Design review of an antibody Fv against limonene-1,2-epoxide hydrolase

The target is limonene-1,2-epoxide hydrolase from Pseudomonadota: MSANVGRKQAGKEHRGNETAQAVALVREFFEATVATPEGFWNSFHAYFNDGTIWENVGLAQTIGPEEATNFARAFPVQFHHMRIEDLVLSGEGNRIHAERVDHFCRQDGTIILTVRALGVIEIEGGKIARWRDYFDTAGFLAAIGQQAG

The starting Fv, numbered sequentially along each chain, is: VH: DVQLQESGPSLVKPSQTLSLTCSVTGDSFANEAWSWIRKFPGNRLEYMGYVDIDEYALYNPSLKSRISITRDTSKNQYYLDLNSVTTEDTATYYCANLSGVYWGQGTLVTVSA VL: DIVLTQSPATLSVTPGNSVSLSCRASQSVGLLLHWYQQKSHESPRLLIKFADQLSSGIPSRFSGSGSGTDFTLSINSVETEDFGMYFCQQVGKFPWTFGGGTKLEIK

Structure prediction before any mutation:
């Protein structure tokens, strides 16, 4: 009787620890993206492996931190820093969902662009292995096109 | 109204460095990253690279060992240096903003002995 | 590098008729494709950004469509000022690349 209960509790606690560690890593990642003006792309180098797939669903896909950095920096709308609002993390094991509102800001804090996104983030070996962001890509491109002229 | 003007030599000898300047004038600097693009004889266009507001530059890998793109924001000038040129670098060189809305008129550079 | 193949290489048209120009990418670029016009002795002029967004000041007879690997530039009722070269450019994966161009000429 107690051996079976103990085995189930140990398995449950292990999975709980795995989920808690993954959530903490993802929170740390998003906090890093807004900690400094350079944080958005510097976080790719700290939290991605060379094989990490970042998919902006319906728009583009990158592999590794260098491609992710180049993609993020090459948008025609130049911004100073990011802010993230209403971050909600949930999930199980190594698969975490991240709902948030991303603001891209000028130096004076004026919001240039706002993106409401739902991300699915998979963690392997203490790093992000895959990140899929779902958002209104048509609205995003329209907003960027207006800003670029 | 934004205007871009390329300037520099029209003739460069093989093995020398090609150096061009893009001067930007007008009311707006809405696009803060600036590109160099070249058009070869036969209408082939090649994106060479850009420099952004943080002076971060990204170069076409085909040119990485030879190219430098820099900026002097106080002068609104952007520079291309291409080292060790050959006759295959003969092209019309354009500066443009990153979005491609504003282009200079282009400058033909011939590499010839 | 992503290769963009434009077809046809040359398109002869009588003013007033409509045309479509094709750009095919060697791998998906999503919506991250631009179209430029370049007339003789002029700089490239941005017509369409992000597959289907008309650039400021461009006549509404120009339109773009497509996604992924297959893109189309359409010109409804070609005018004499439209003759020249047309290039597509992908901005999905660096290095960004251009197509070989389609020459639009008078028939």
């Amino acid at each position: 009787m107690s051996a079976n209960v103990g085995r189930k509790q140990a398995g449950k606690e292990h999975r709980g620890n795995e989920t808690a560690q993954a959530v903490a890593l993802v929170r740390e990642f998003f906090e890093a993206t807004v900690a400094t003006p350079e944080g958005f792309w510097n976080s790719f180098h700290a939290y991605f492996n060379d094989g990490t797939i970042w998919e902006n669903v319906g728009l583009a896909q990158t592999i590794g931190p260098e491609e992710a950095t180049n993609f993020a920096r090459a948008f025609p709308v130049q911004f100073h820093h990011m802010r993230i609002e209403d971050l909600v993390l949930s999930g199980e094991g190594n698969r975490i969902h991240a709902e948030r509102v991303d603001h891209f800001c000028r130096q004076d804090g004026t919001i240039i662009l706002t993106v409401r996104a739902l991300g699915v983030i998979e963690i392997e070996g203490g790093k992000i292995a895959r990140w899929r962001d779902y958002f209104d890509t048509a609205g995003f491109l329209a907003a960027i096109g207006q800003q670029a002229g | 109204d934004v205007q871009l003007q390329e300037s520099g030599p029209s003739l460069v000898k093989p093995s020398q460095t090609l150096s061009l300047t893009c001067s930007v004038t007008g009311d707006s600097f809405a696009n803060e990253a600036w590109s160099w693009i070249r058009k070869f004889p036969g209408n082939r266009l090649e994106y060479m690279g850009y420099v952004d507001i943080d002076e971060y530059a990204l170069y076409n890998p085909s040119l990485k060992s030879r190219i430098s793109i820099t900026r002097d924001t106080s002068k609104n000038q952007y520079y291309l240096d291409l080292n060790s040129v050959t006759t295959e670098d003969t092209a019309t060189y354009y500066c443009a903003n990153l979005s491609g809305v504003y282009w200079g008129q282009g400058t033909l550079v011939t590499v010839s002995a | 590098d992503i290769v963009l193949t434009q077809s046809p290489a040359t398109l002869s048209v009588t003013p007033g008729n409509s045309v479509s120009l094709s750009c095919r990418a060697s791998q998906s670029v999503g919506l991250l494709l631009h179209w430029y016009q370049q007339k003789s002795h002029e700089s490239p002029r941005l017509l369409i950004k992000f597959a289907d967004q008309l650039s400021s000041g461009i006549p509404s007879r120009f339109s773009g469509s497509g996604s992924g690997t297959d893109f189309t530039l359409s010109i409804n009722s070609v005018e004499t000022e439209d003759f020249g070269m047309y290039f597509c450019q992908q901005v999905g994966k660096f290095p960004w690349t251009f197509g070989g161009g389609t020459k639009l000429e008078i028939k």

All structures and effects described here are computed predictions, with no binding measurements behind them.

Round 1 makes the heavy-chain replacements I53V and L98F. Ile53 rests against target Gln78, and Leu98 against target Ala74. When they enter the baseline, at this point the starting design, predicted binding is greatly weakened. No reliable pose emerges. Phenylalanine may be too bulky beside Ala74, but the two effects cannot be separated.

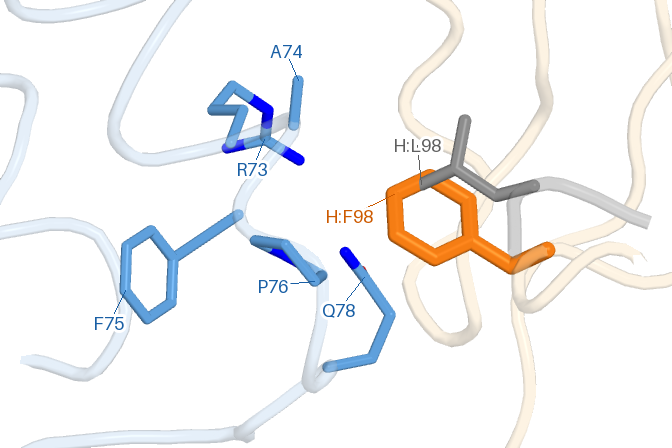
Heavy-chain L98F beside target Arg73, Ala74 and Phe75, with the old side chain gray, the new one orange and target residues blue. Only one of the repeated predictions is pictured each time, with dashes for its possible hydrogen bonds; the description keeps to bonds found in a majority of the models.

Round 2 combines heavy-chain S99W with light-chain L31N. Ser99 grazes target Pro76 and Ala148, while Leu31 lies against target Leu141. Relative to the baseline, this variant sharply reduces predicted binding. Its placement is uncertain, though polar asparagine is plausibly a poor partner for Leu141.

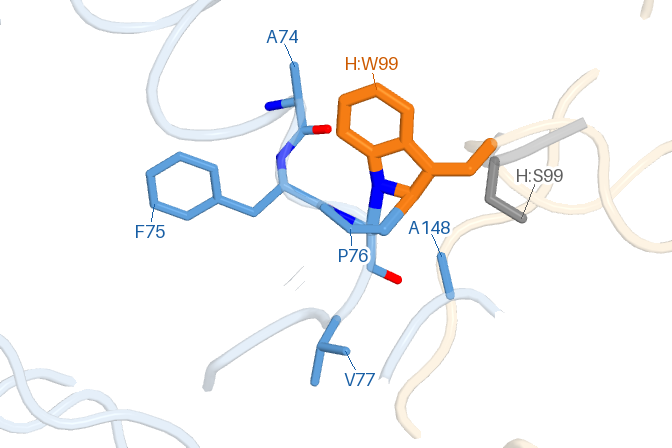
Heavy-chain S99W near target Phe75, Pro76 and Ala148.

Round 3 pairs light-chain L31N, again opposite target Leu141, with heavy-chain N31L, where the asparagine has no steady contact. The pair is predicted to be highly unfavorable for binding, and no dependable pose results. The replacement shared with round 2 is the likelier cause, although it is never tested alone.

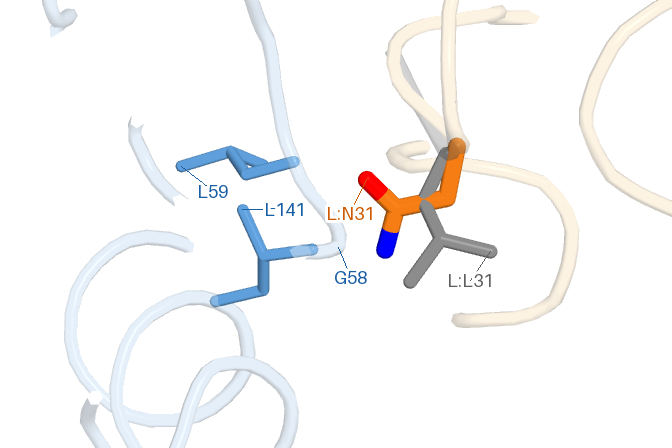
Light-chain L31N, overlaid on the baseline pose, with target Gly58, Leu59 and Leu141.

Round 4 makes light-chain L32Y and S55D. Leu32 sits against target Leu59, and Ser55 brushes target Gly149. With these in the baseline, modelled binding is much weaker. The Fv cannot be placed with confidence. Tyrosine might crowd the contact between the leucines, or the added charge might be poorly accommodated.

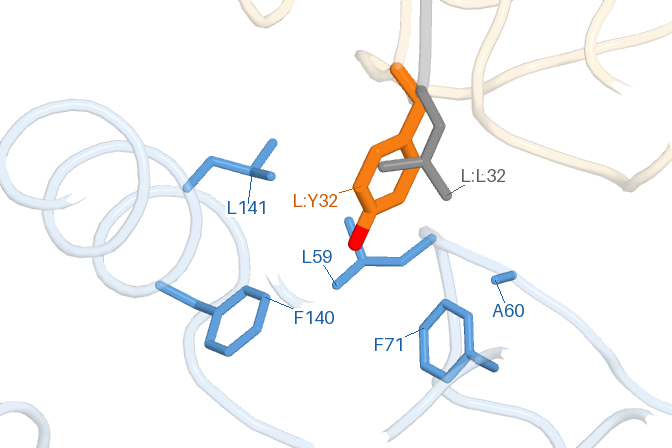
Light-chain L32Y among target Leu59, Phe71 and Leu141.

Round 5 combines heavy-chain S99L with light-chain F50I. Ser99 lightly touches target Pro76 and Ala148, and Phe50 covers Leu141 and Ile144 on a target helix. The variant greatly reduces predicted binding and yields no trustworthy pose. Isoleucine may cover that hydrophobic surface less well than an aromatic ring.

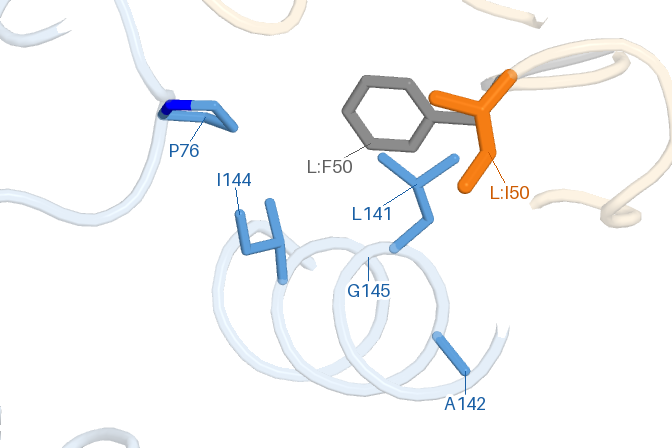
Light-chain F50I, overlaid on the baseline pose, with target Leu141, Ile144 and Gly145.

Round 6 makes heavy-chain D54W and light-chain W96Y. Asp54 forms a salt bridge with target Arg73, and Trp96 rests on target Ala74. The pair is predicted to be unfavorable for binding. Tyr96 keeps the Ala74 contact, while Trp54 lies against target Pro37, Trp41 and His80. That packing probably fails to repay the lost salt bridge, though the smaller ring at light-chain 96 may also cost something.

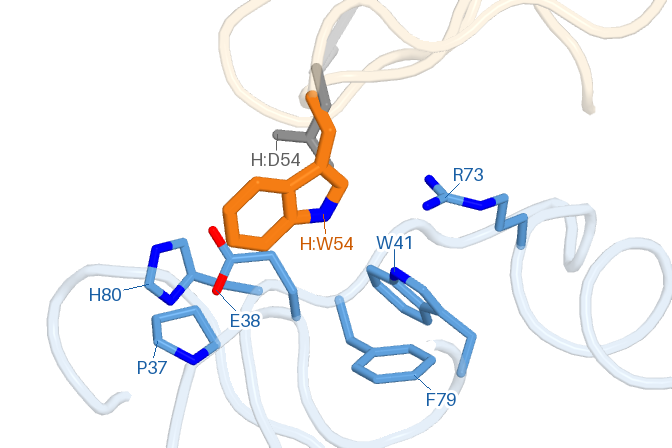
Heavy-chain D54W with target Pro37, Trp41, Arg73 and His80.

Round 7 makes heavy-chain N31Y and I53Y. Asn31 has no steady partner, and Ile53 contacts target Gln78. When both enter the baseline, predicted binding is essentially unchanged, and neither is kept. Tyr31 skims target Phe79, His80 and Gln107, and Tyr53 skims target Glu38 and Trp41. Both positions seem to have room for large rings but little to grip.

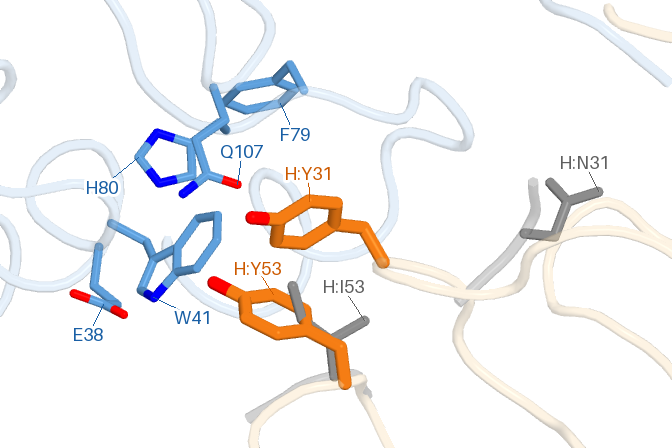
Heavy-chain N31Y and I53Y, with the baseline overlaid on the new pose, near target Glu38, Trp41, Phe79 and His80.

Round 8 combines heavy-chain L58Q with light-chain L32K. These leucines contact target Asn70 and Leu59, respectively. Relative to the baseline, the variant sharply lowers predicted binding. Its pose is unresolved. Burying lysine against Leu59 would be costly, and together with round 4 this suggests that light-chain 32 prefers a modest nonpolar side chain.

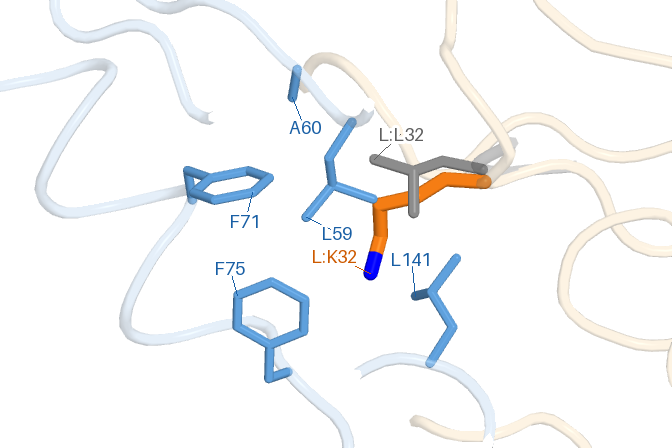
Light-chain L32K, overlaid on the baseline pose, with target Leu59, Phe71 and Phe75.

Round 9 makes heavy-chain I53L and light-chain F50A. Ile53 meets target Gln78, and Phe50 meets target Leu141 and Ile144. The pair is computed to be highly unfavorable for binding, with no reliable pose. Since heavy-chain 53 accepts tyrosine in round 7, losing the Phe50 ring is the likelier cause, as in round 5.

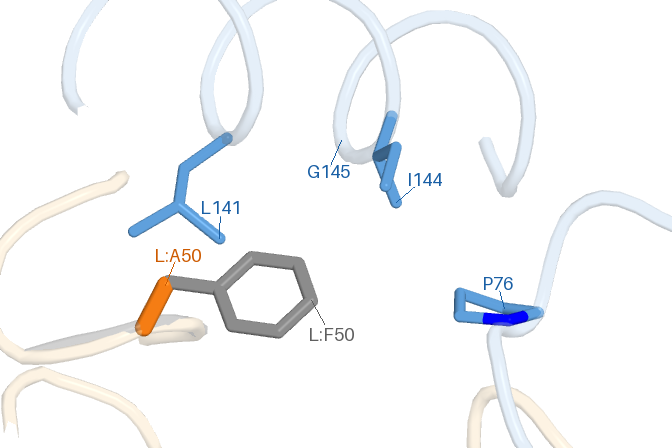
Light-chain F50A, overlaid on the baseline pose, with target Pro76, Leu141 and Ile144.

Round 10 makes heavy-chain N31S and A33S. Asn31 lacks a steady contact, and Ala33 only grazes target Gln78. When they are introduced, predicted binding is greatly weakened, so the starting design remains the baseline. The variant has no convincing placement, and the sparse original contacts do not explain so large a loss.

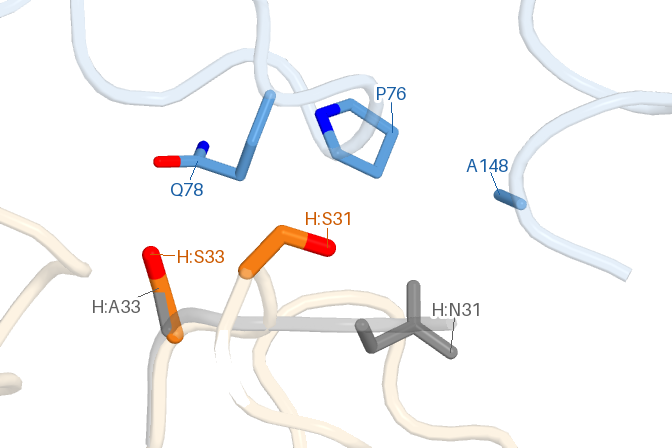
Heavy-chain A33S and N31S, overlaid on the baseline pose, with target Pro76, Gln78 and Ala148.

Round 11 makes heavy-chain A33K and Y56F. Ala33 grazes target Gln78, while Tyr56 hydrogen-bonds to target Asn70 and leans on target Arg73. The variant improves predicted binding and becomes the baseline.

Lys33 hydrogen-bonds to the backbone of target Arg73 and Phe75, where a helix gives way to a loop. Carbonyls exposed at a helix end suit a positive side chain, which may explain the gain, though neither replacement is isolated. Phe56 keeps the Arg73 contact without the bond to Asn70. Heavy-chain Asn31 also gains a backbone hydrogen bond with target Gln78, while heavy-chain Ile53 loses its contact there.

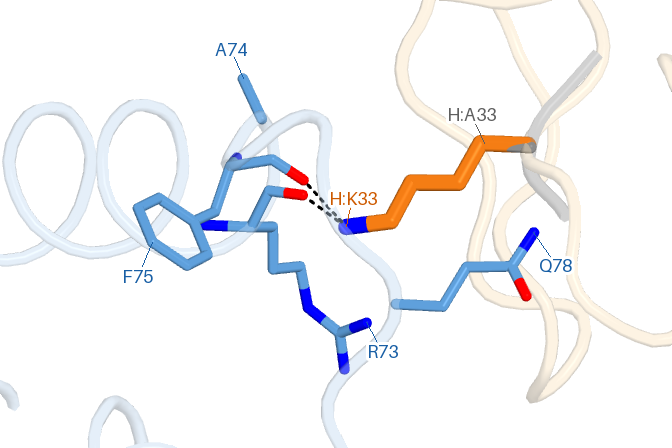
Heavy-chain A33K with target Arg73, Ala74, Phe75 and Gln78.

Round 12 combines heavy-chain E32D with light-chain G30Y. Glu32 just reaches target Gln78, and Gly30 just reaches target Leu59. The pair is predicted to be favorable for binding, and both join the baseline. Asp32 still only brushes Gln78, whereas Tyr30 spreads across target Gly58, Leu59 and Ala60 at the start of a strand. The ring covers surface that glycine cannot, a plausible source of the gain, although Asp32 may contribute.

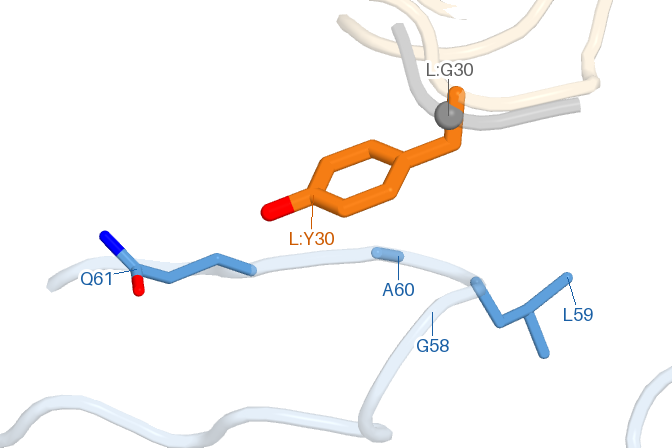
Light-chain G30Y with target Gly58, Leu59, Ala60 and Gln61.

Round 13 makes heavy-chain F56Y and S99L. Phe56 leans on target Arg73, and Ser99 grazes target Pro76 and Ala148. With these in the baseline, modelled binding is essentially unchanged, and neither is kept. Tyr56 contacts Arg73 without regaining the bond to target Asn70, and Leu99 settles against Ala148. Leucine's acceptance here points further toward light-chain F50I as the problem in round 5, although the baseline differs.

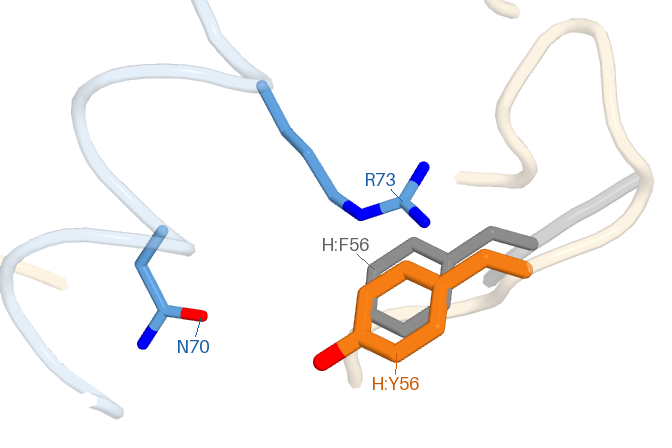
Heavy-chain F56Y with target Asn70 and Arg73.

Round 14 pairs heavy-chain F56Y with heavy-chain S99Y, starting from the same contacts. Relative to the baseline, the variant does essentially nothing to predicted binding and is not kept. Tyr56 stays on target Arg73, and Tyr99 contacts target Phe75, Val77, Ile144 and Ala148, but heavy-chain Lys33 loses its bond to the Phe75 backbone. The added packing and the lost bond may cancel.

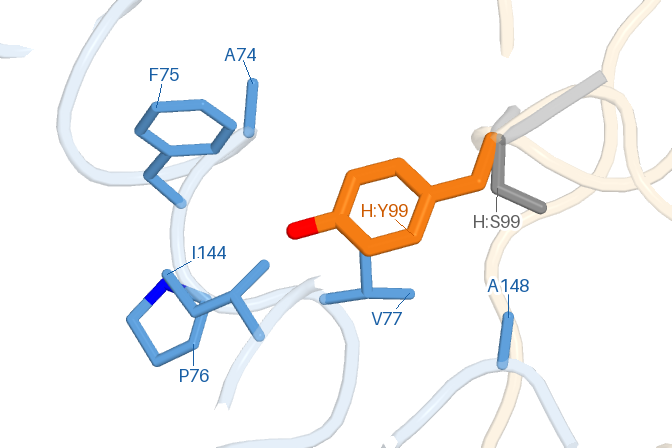
Heavy-chain S99Y with target Phe75, Val77, Ile144 and Ala148.

Round 15 makes heavy-chain D54E and light-chain Q53L. Asp54 forms a salt bridge with target Arg73, and Gln53 hydrogen-bonds to the backbone of target Leu141. The pair is predicted to be highly unfavorable for binding. Glu54 loses the salt bridge and sits near the like charge of target Glu38. Leu53 touches target Ala142 but cannot make the hydrogen bond, and light-chain Lys49 loses its bond to the backbone of target Gly149. Repulsion and lost polar contacts probably both contribute.

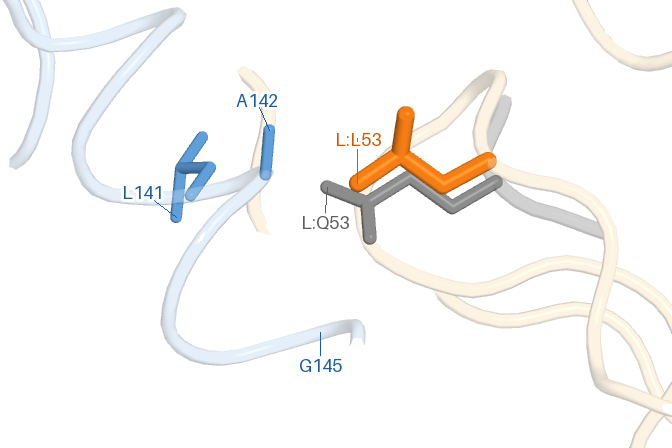
Light-chain Q53L with target Leu141, Ala142 and Gly145.

The best design comes from round 12 and carries heavy-chain E32D, A33K and Y56F with light-chain G30Y. It is predicted to bind far better than the start, with a confidently modelled interface.

Its sequence is: VH: DVQLQESGPSLVKPSQTLSLTCSVTGDSFANDKWSWIRKFPGNRLEYMGYVDIDEFALYNPSLKSRISITRDTSKNQYYLDLNSVTTEDTATYYCANLSGVYWGQGTLVTVSA VL: DIVLTQSPATLSVTPGNSVSLSCRASQSVYLLLHWYQQKSHESPRLLIKFADQLSSGIPSRFSGSGSGTDFTLSINSVETEDFGMYFCQQVGKFPWTFGGGTKLEIK

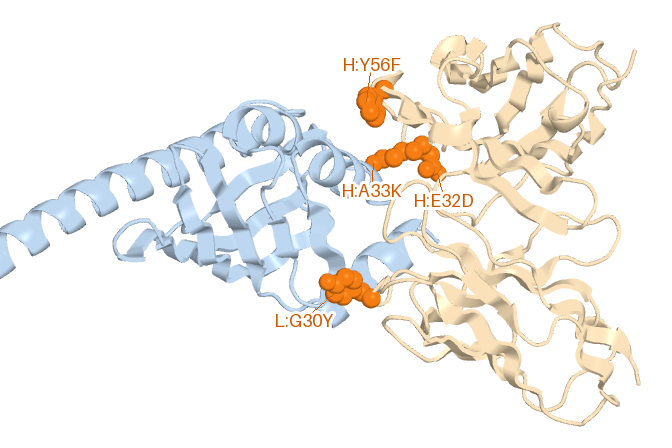
The final complex, with the target pale blue, the binder pale orange and side chains that differ from the start as orange spheres.

On the heavy chain, the predictions favor surrounding target Arg73 with the short acids Asp52 and Asp54 and an aromatic ring at 56, while Lys33 bonds to the backbone at the helix end. Heavy-chain Leu58 meets target Asn70, and heavy-chain Leu98 and light-chain Trp96 cover target Ala74.

On the light chain, they favor hydrophobic coverage, with Tyr30 and Leu32 around target Leu59, and Leu31 and Phe50 on the target helix bearing Leu141. Light-chain Lys49 and Gln53 add hydrogen bonds to the target backbone.

Because every replacement is tested in a pair, the cautions are inferences. The predictions disfavor polar or charged residues at light-chain 31 and 32, removing the ring at light-chain 50, and disturbing heavy-chain Asp54 or light-chain Gln53. Extra bulk at heavy-chain 31, 53 and 99 can fit but brings no predicted gain.